# Designing a nanobody against a ribosomal subunit interface protein

The target is a ribosomal subunit interface protein, or possibly one domain of it. The site comprises its first strand, the following loop and the adjoining helix.

Target sequence: MNVQIQTVHFDADSKLIDHVNKKIQKLNTFYDRIVSVDVFLKLDNIAHQIKDKIAEIKVRVPRQDLFVKHESKSFEESFDLAFDSLVAQIKKQKEKKFQ

Starting nanobody (VHH): QVQLVESGGGLVQAGGSLRLACIASGRTFSLEMMAWFRQAPGKEREFVAAILTKSPITYYGESVKGRFTISRDNAKNTVYLQMNRLKPEDTAVYFCAAATKASIGPNIAAKMDFWGQGTQVTVSS

Structure prediction before any mutation:
């Protein structure tokens, strides 16, 4: 599983990077056929915006790409909410059968 | 306390490939990140690629994304840069760098604690 992190308009420190890494490694417990994960952490520089910390997660699996996004006042919260949405999507797909 | 030695540089024709290696020695257990930078004559040093020492996380500069691949061999304390589809504008001295604290972002060069001496890569047309 290939993992990339990119940032826009800020420097992610080792504590944030480690938090992201630990969560992403848990994805293998939900779906072991993940090809790649791209995490985008973006600081929105628009003035007066309180929820200016965006986390986007793109996951490539053999048949499709999954994409989630969330914004809040902190990168950890934004990433955690995006991650929870991603896990919910993965679980929903595993419970369905294409007939 | 950490020494970095680059190798694998040389002359290559445009469209070709080259693989650089960086061997770390000394107190390497303290490192969280290793990276490649490059500097062409008369230009500022440019970030190329980074990899964490204890996880599979990578980070690439826009100019090399899709063409270069960073990897590591922890048993040998070695980081590699595979450079494919080389262009004359890739001509530069390539430097290995390392940091005790990982950082991803536009200021990554300022976060590096150790630097190698550099290896020359020349791409001819």
């Amino acid at each position: 599983m290939n993992v990339q992190i990119q940032t826009v308009h800020f420097d992610a420190d080792s504590k944030l990077i480690d938090h992201v890494n630990k969560k992403i490694q848990k994805l293998n417990t939900f779906y072991d056929r993940i090809v790649s994960v791209d995490v985008f952490l973006k600081l929105d520089n628009i003035a007066h915006q309180i929820k200016d910390k965006i986390a986007e997660i793109k996951v490539r699996v053999p048949r499709q790409d999954l994409f989630v996004k969330h914004e809040s006042k902190s990168f950890e919260e934004s990433f955690d909410l995006a991650f929870d949405s991603l896990v919910a999507q993965i679980k929903k797909q595993k419970e369905k059968k294409f007939q | 306390q950490v020494q970095l030695v680059e190798s694998g540089g040389g002359l290559v024709q445009a469209g070709g490939s080259l693989r650089l290696a960086c061997i770390a020695s000394g107190r390497t257990f303290s490192l969280e990140m290793m990276a490649w930078f490059r500097q062409a004559p008369g230009k500022e040093r440019e970030f190329v690629a980074a990899i964490l020492t204890k996880s599979p996380i990578t980070y690439y500069g826009e100019s090399v994304k899709g063409r270069f691949t960073i990897s590591r061999d922890n048993a040998k304390n070695t980081v590699y840069l595979q450079m494919n589809r080389l262009k004359p504008e890739d001509t530069a001295v390539y430097f290995c760098a390392a940091a005790t604290k990982a950082s991803i972002g536009p200021n990554i060069a300022a976060k590096m604690d150790f630097w190698g001496q550099g290896t020359q890569v020349t791409v001819s047309s």

All structures and binding effects described here are computed, not measured. Residues are numbered sequentially along each chain, without an antibody numbering scheme. Every change is in the binder, and each mutant is built from and compared with the best design so far.

## Mutant 1

Q: Binder Ile104, in CDR3, packs against target Ile5, Thr7 and Ile17, while Pro106 grazes the target loop. What follows from Ile104 to Arg with Pro106 to Val?

A: The predicted effect is strongly negative, and no reliable binding arrangement emerges. Arginine probably puts a charge into a largely nonpolar patch, though Val106 may contribute.

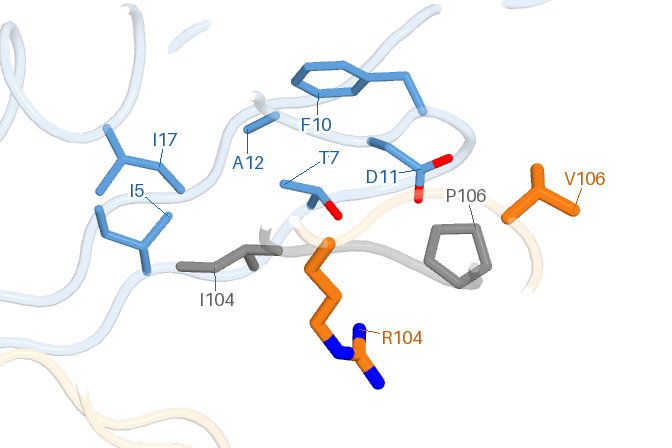
Ile104 to Arg and Pro106 to Val, overlaid on the earlier pose near target Ile5, Thr7, Asp11 and Ile17, with old side chains gray, new ones orange and target residues blue. In every panel, a dashed line is a polar contact in that particular model; the text counts only contacts that most of the models share.

## Mutant 2

Q: Binder Ile57, in CDR2, rests on target Val3, Ile5 and Asn21. How does Ile57 to Leu fare alongside Pro106 to Arg?

A: The pair is computed to be highly unfavorable, leaving the docking uncertain. Leucine is still hydrophobic but branches differently, so shape may matter, or Arg106 may be responsible.

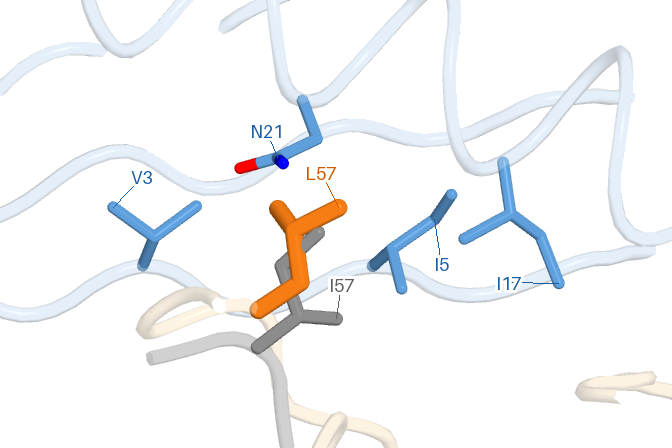
Ile57 to Leu beside target Val3, Ile5, Ile17 and Asn21.

## Mutant 3

Q: Binder Tyr59 (CDR2) brushes target Ile5, and Gly105 (CDR3) brushes target Thr7, Phe10 and Asp11. What about Tyr59 to Leu with Gly105 to Arg?

A: This mutant is far inferior by the score, with no dependable placement. Glycine may allow a tight turn that arginine cannot, although the changes are not separated.

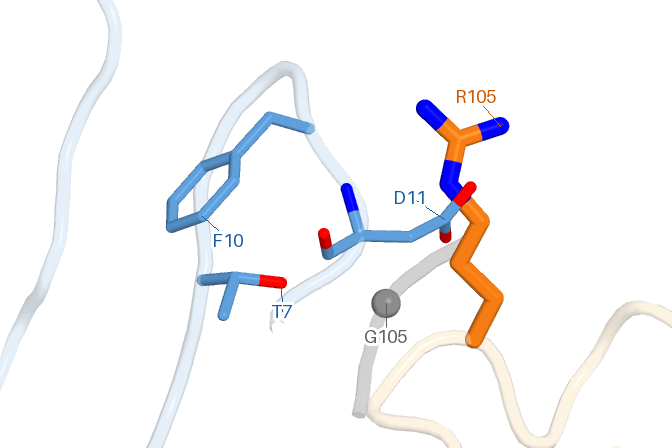
Gly105 to Arg, overlaid on the earlier pose near target Thr7, Phe10 and Asp11.

## Mutant 4

Q: Binder Ile57 lies between the target's strand and helix, and Pro106 skims its loop. What do Ile57 to Tyr and Pro106 to Tyr do?

A: They are predicted to be severely deleterious, and the complex becomes uncertain. Either ring could crowd the interface, and losing proline may loosen CDR3.

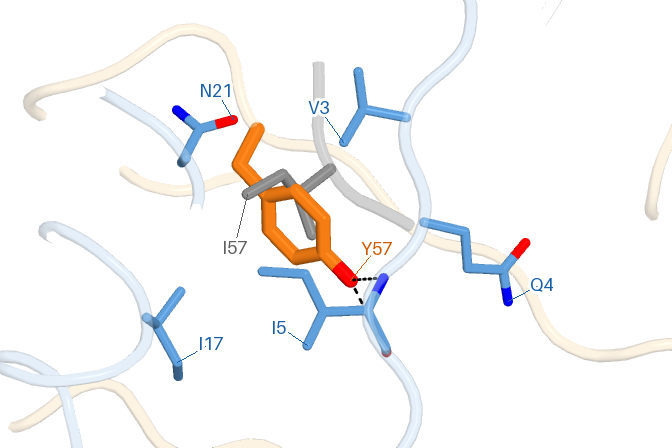
Ile57 to Tyr near target Val3, Ile5, Ile17 and Asn21.

## Mutant 5

Q: Binder Glu32, in CDR1, just reaches target Ser14, while Ile57 covers target Ile5. How do Glu32 to Leu and Ile57 to Pro compare?

A: The predicted effect is sharply negative, without a credible docked structure. Proline plausibly distorts the backbone beside binder Thr58, which pairs with the target strand.

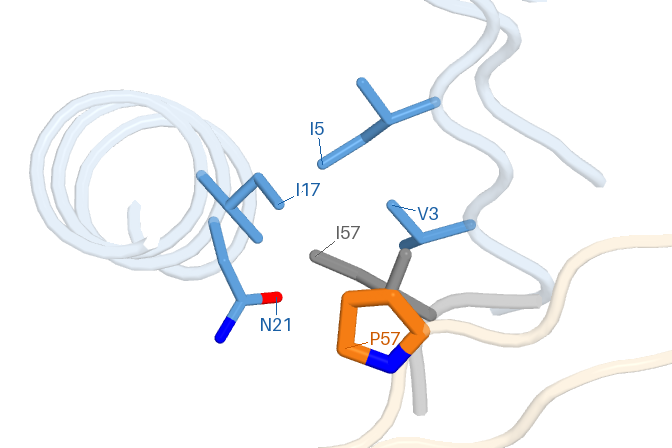
Ile57 to Pro with target Val3, Ile5, Ile17 and Asn21.

## Mutant 6

Q: Binder Ser55, in CDR2, grazes target Asn21, and Gly105 sits by the target loop. What comes of Ser55 to Asn plus Gly105 to Tyr?

A: The result is computed to be very unfavorable, with no settled pose. A large residue again replaces Gly105, suggesting limited room there, though Asn55 could also hurt.

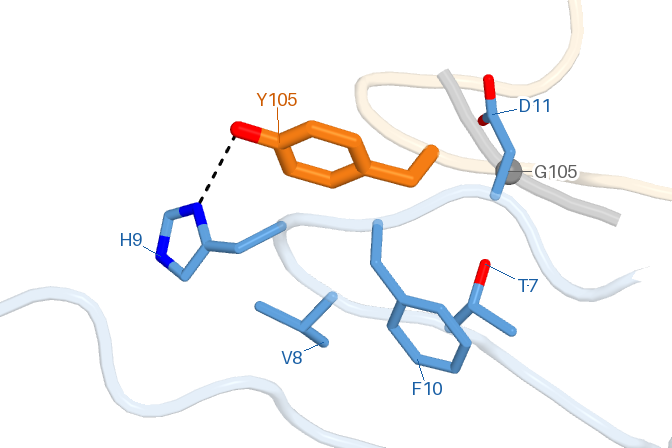
Gly105 to Tyr beside target Thr7, Phe10 and Asp11.

## Mutant 7

Q: Binder Asn107, in CDR3, packs against target Asp11 and hydrogen-bonds to it through both backbone and side chain. What happens with Asn107 to Ser and, next to target Asn21, Ser55 to Ala?

A: The pair is predicted to be beneficial, and both changes carry forward. Ser107 keeps both hydrogen bonds without the packing, and Ala55 still grazes Asn21. Binder Lys65 loses its hydrogen bond to target Gln6. A small hydroxyl suits a carboxylate partner, but these contacts do not explain the gain.

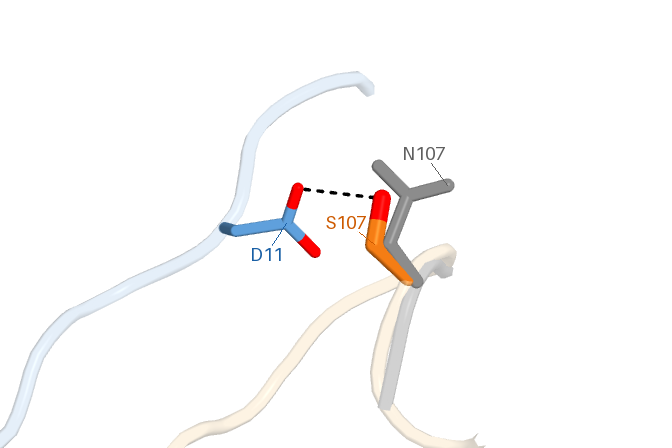
Asn107 to Ser next to target Asp11.

## Mutant 8

Q: In CDR3, binder Ser103 lightly contacts target Asp11, Ala12 and Ile17, while Ala110 has no persistent contact. How do Ser103 to Thr and Ala110 to Ser perform?

A: This mutant is superior by the score and becomes the best design so far. Thr103 packs against Asp11, perhaps helped by its extra methyl group. Ser110 makes no lasting contact, though an indirect contribution is possible.

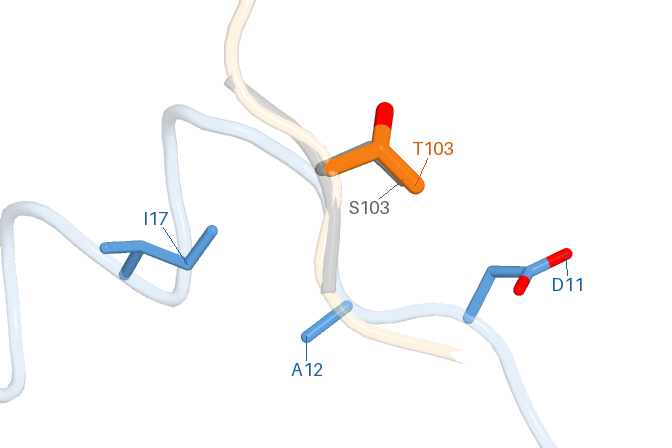
Ser103 to Thr with target Asp11, Ala12 and Ile17.

## Mutant 9

Q: Binder Ile104 contacts the target's strand and helix, Gly105 skims its loop, and Ser107 bonds to target Asp11. What about Ile104 to Tyr, Gly105 to Thr and Ser107 to Tyr?

A: The predicted effect is heavily negative, and no trustworthy complex forms. Three enlargements probably overfill the space available to CDR3.

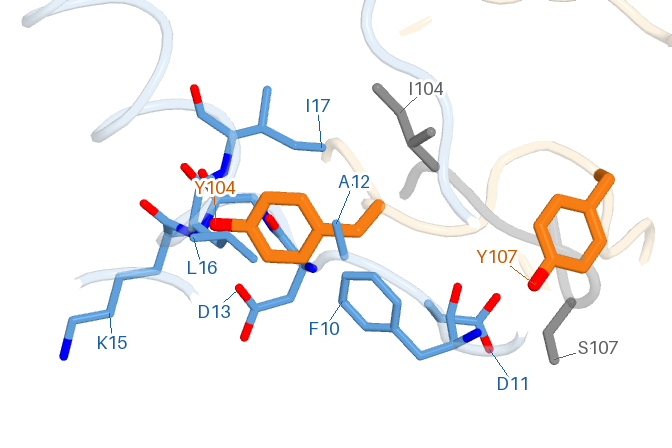
Ile104 to Tyr and Ser107 to Tyr, overlaid on the earlier pose along target Phe10 through Ile17.

## Mutant 10

Q: Binder Pro56, in CDR2, brushes target Val3, Asn21 and Gln25, Tyr59 now packs against target Gln6, and Ser107 holds target Asp11. What results from Pro56 to Asn, Tyr59 to Phe and Ser107 to Tyr?

A: The combination is computed to be deeply unfavorable, with the binder's position unresolved. Tyrosine likely cannot reproduce serine's short reach to Asp11, but the CDR2 changes may share the blame.

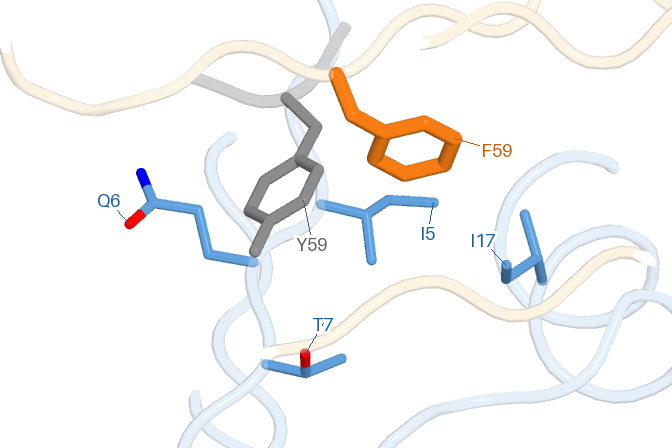
Tyr59 to Phe near target Ile5, Gln6, Thr7 and Ile17.

## Mutant 11

Q: Binder Ile57 and Ile104 both touch target Ile5, and Tyr59 touches target Gln6. How do Ile57 to Lys, Tyr59 to Met and Ile104 to Val fare?

A: They are far inferior by the score and yield no convincing pose. A charge at 57 and a shorter side chain at 104 could both undermine packing around Ile5.

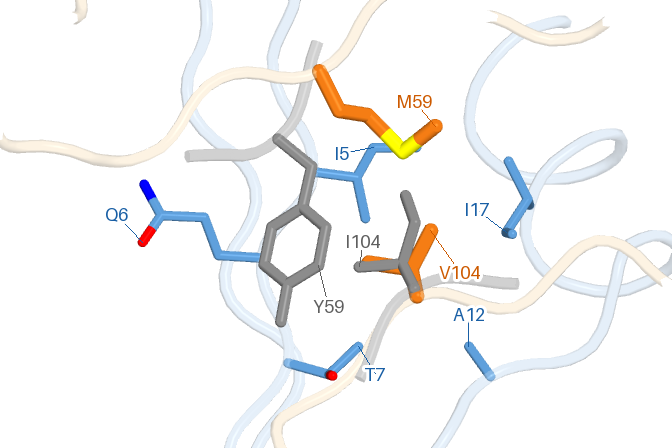
Ile104 to Val and Tyr59 to Met near target Ile5, Gln6, Thr7 and Ile17.

## Mutant 12

Q: Binder Leu52 (CDR2) grazes target Ile17, Ala55 grazes target Asn21, and Ile104 both packs against and hydrogen-bonds to target Thr7. What follows from Leu52 to Thr, Ala55 to Leu and Ile104 to Leu?

A: The set is predicted to be strongly deleterious. Leu104 keeps Ile5, Ala12 and Ile17 but loses Thr7. Thr52 has no stable contact, and binder Tyr60 loses its backbone bond to target Gln6. These losses apparently outweigh new contacts from binder Leu55 to target Asn21 and Gln25, Ile57 to target Gln4, and Tyr59 to target Thr7.

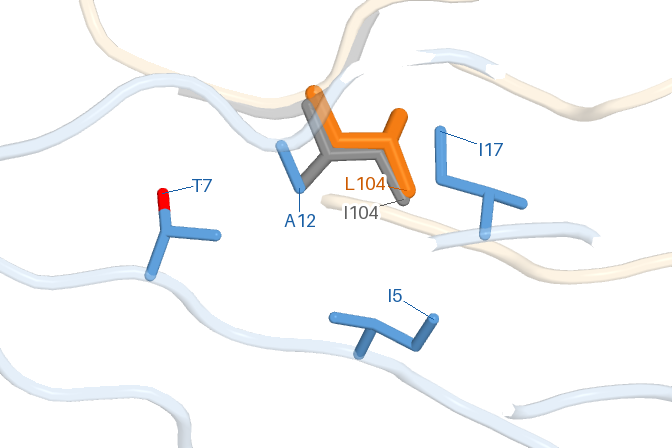
Ile104 to Leu among target Ile5, Thr7, Ala12 and Ile17.

## Mutant 13

Q: Binder Ala55 and Ile57 both border target Asn21, with Ile57 also on target Val3 and Ile5. What do Ala55 to Thr and Ile57 to Glu do?

A: The predicted effect is very negative, and the docking is unreliable. Burying glutamate against nonpolar side chains is the likelier cost.

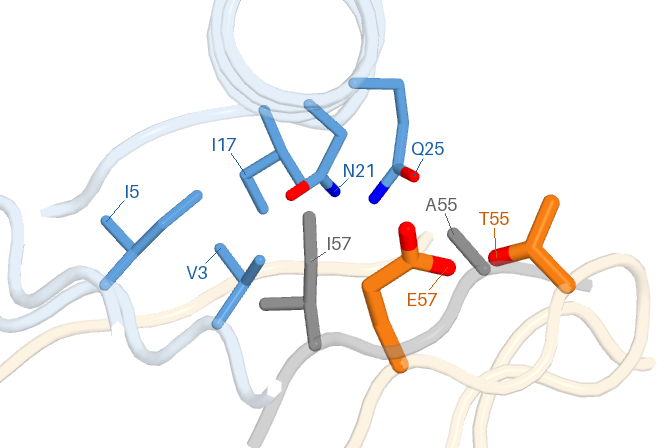
Ile57 to Glu and Ala55 to Thr near target Val3, Ile5, Asn21 and Gln25.

## Mutant 14

Q: Binder Tyr59 lies against target Gln6, and Ile104 against target Ile5, Thr7 and Ile17. What about Tyr59 to Glu with Ile104 to Leu?

A: This pair is computed to be highly unfavorable. Glu59 packs against Ile5 and hydrogen-bonds to Thr7, and binder Pro56 gains a backbone bond with target Val3. However, Leu104 again loses Thr7, binder Thr103 leaves target Asp11, and binder Thr58 drops one bond to Val3. The repeated loss of Thr7 suggests that isoleucine's shape matters at 104.

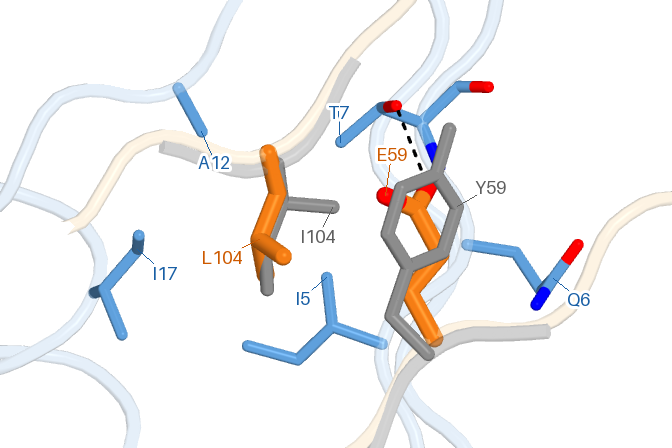
Ile104 to Leu and Tyr59 to Glu beside target Ile5, Gln6, Thr7 and Ile17.

## Mutant 15

Q: Binder Phe29 (CDR1) has no lasting target contact, Ile57 covers target Val3, Ile5 and Asn21, and Ala102 (CDR3) shares a backbone hydrogen bond with target Ser14. How do Phe29 to Ser, Ile57 to Val and Ala102 to Ser compare?

A: The predicted effect is positive, so all three are kept. Val57 retains Ile5 and Asn21, Ser102 retains the Ser14 bond, and Ser29 makes no stable contact. Binder Pro56 now packs against target Met1 and pairs with the Val3 backbone, while Thr58 loses its side-chain bond there. Valine keeps isoleucine's beta branch and may let the strands sit closer, though no change is isolated.

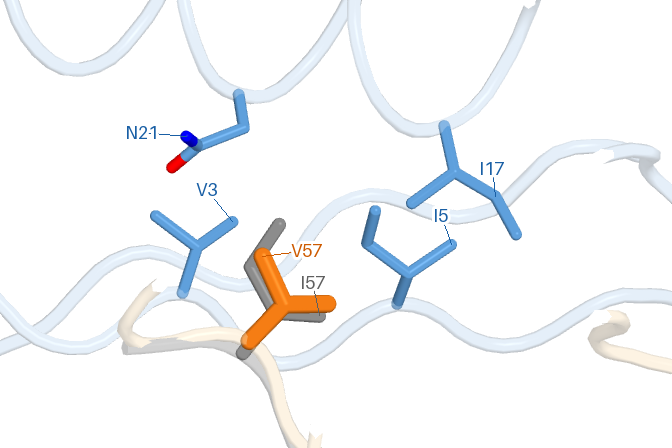
Ile57 to Val with target Val3, Ile5, Ile17 and Asn21.

## Mutant 16

Q: Binder Ser102 bonds to the backbone of target Ser14, and Thr103 packs against target Asp11. What comes of Ser102 to Tyr and Thr103 to Ser?

A: The mutant is much inferior by the score. Tyr102 packs against target Ser14 and Ile17 but loses the backbone bond, and Ser103 only skims the loop. Binder Ile104 loses its packing on target Ile5 and its bond to Thr7. Earlier designs with Ser103 kept those contacts, so the tyrosine probably displaces CDR3.

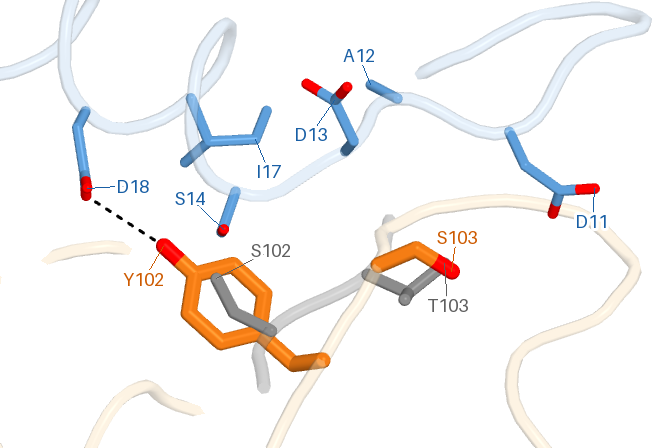
Ser102 to Tyr and Thr103 to Ser beside target Asp11, Ser14 and Ile17.

## The best design overall

Mutant 15 is far superior to the start by the score, and its interface is confidently predicted. It carries Ser29, Ala55, Val57, Ser102, Thr103, Ser107 and Ser110.

Final sequence: QVQLVESGGGLVQAGGSLRLACIASGRTSSLEMMAWFRQAPGKEREFVAAILTKAPVTYYGESVKGRFTISRDNAKNTVYLQMNRLKPEDTAVYFCAAATKSTIGPSIASKMDFWGQGTQVTVSS

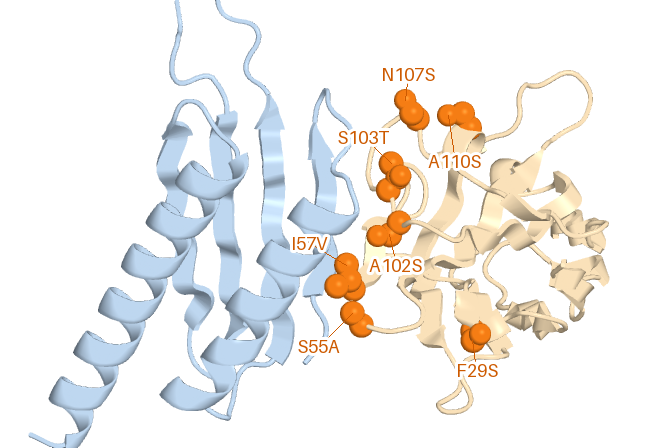
The final complex, with the target pale blue, the binder pale orange and side chains that differ from the start as orange spheres.

## What this target wants

Because the changes came in groups, preferences at single positions are inferences. Along the target strand, the predictions favor backbone pairing through binder Pro56, Thr58 and Tyr60, with Tyr59 against target Gln6. Position 57 suits a beta-branched hydrophobic residue, valine or isoleucine, over target Ile5 and Asn21.

In CDR3, they favor Ile104 spanning target Ile5, Thr7 and Ile17, followed by Gly105 and Pro106. A small residue at 102 preserves the bond to target Ser14, while threonine at 103 and serine at 107 engage target Asp11.

The predictions argue against charges or aromatic rings at 57 and 104, proline at 57, and bulk at 102, 105 or 107. Even leucine in place of isoleucine appears only in poorly ranked mutants, and new contacts do not seem to compensate for dislodging Ile104.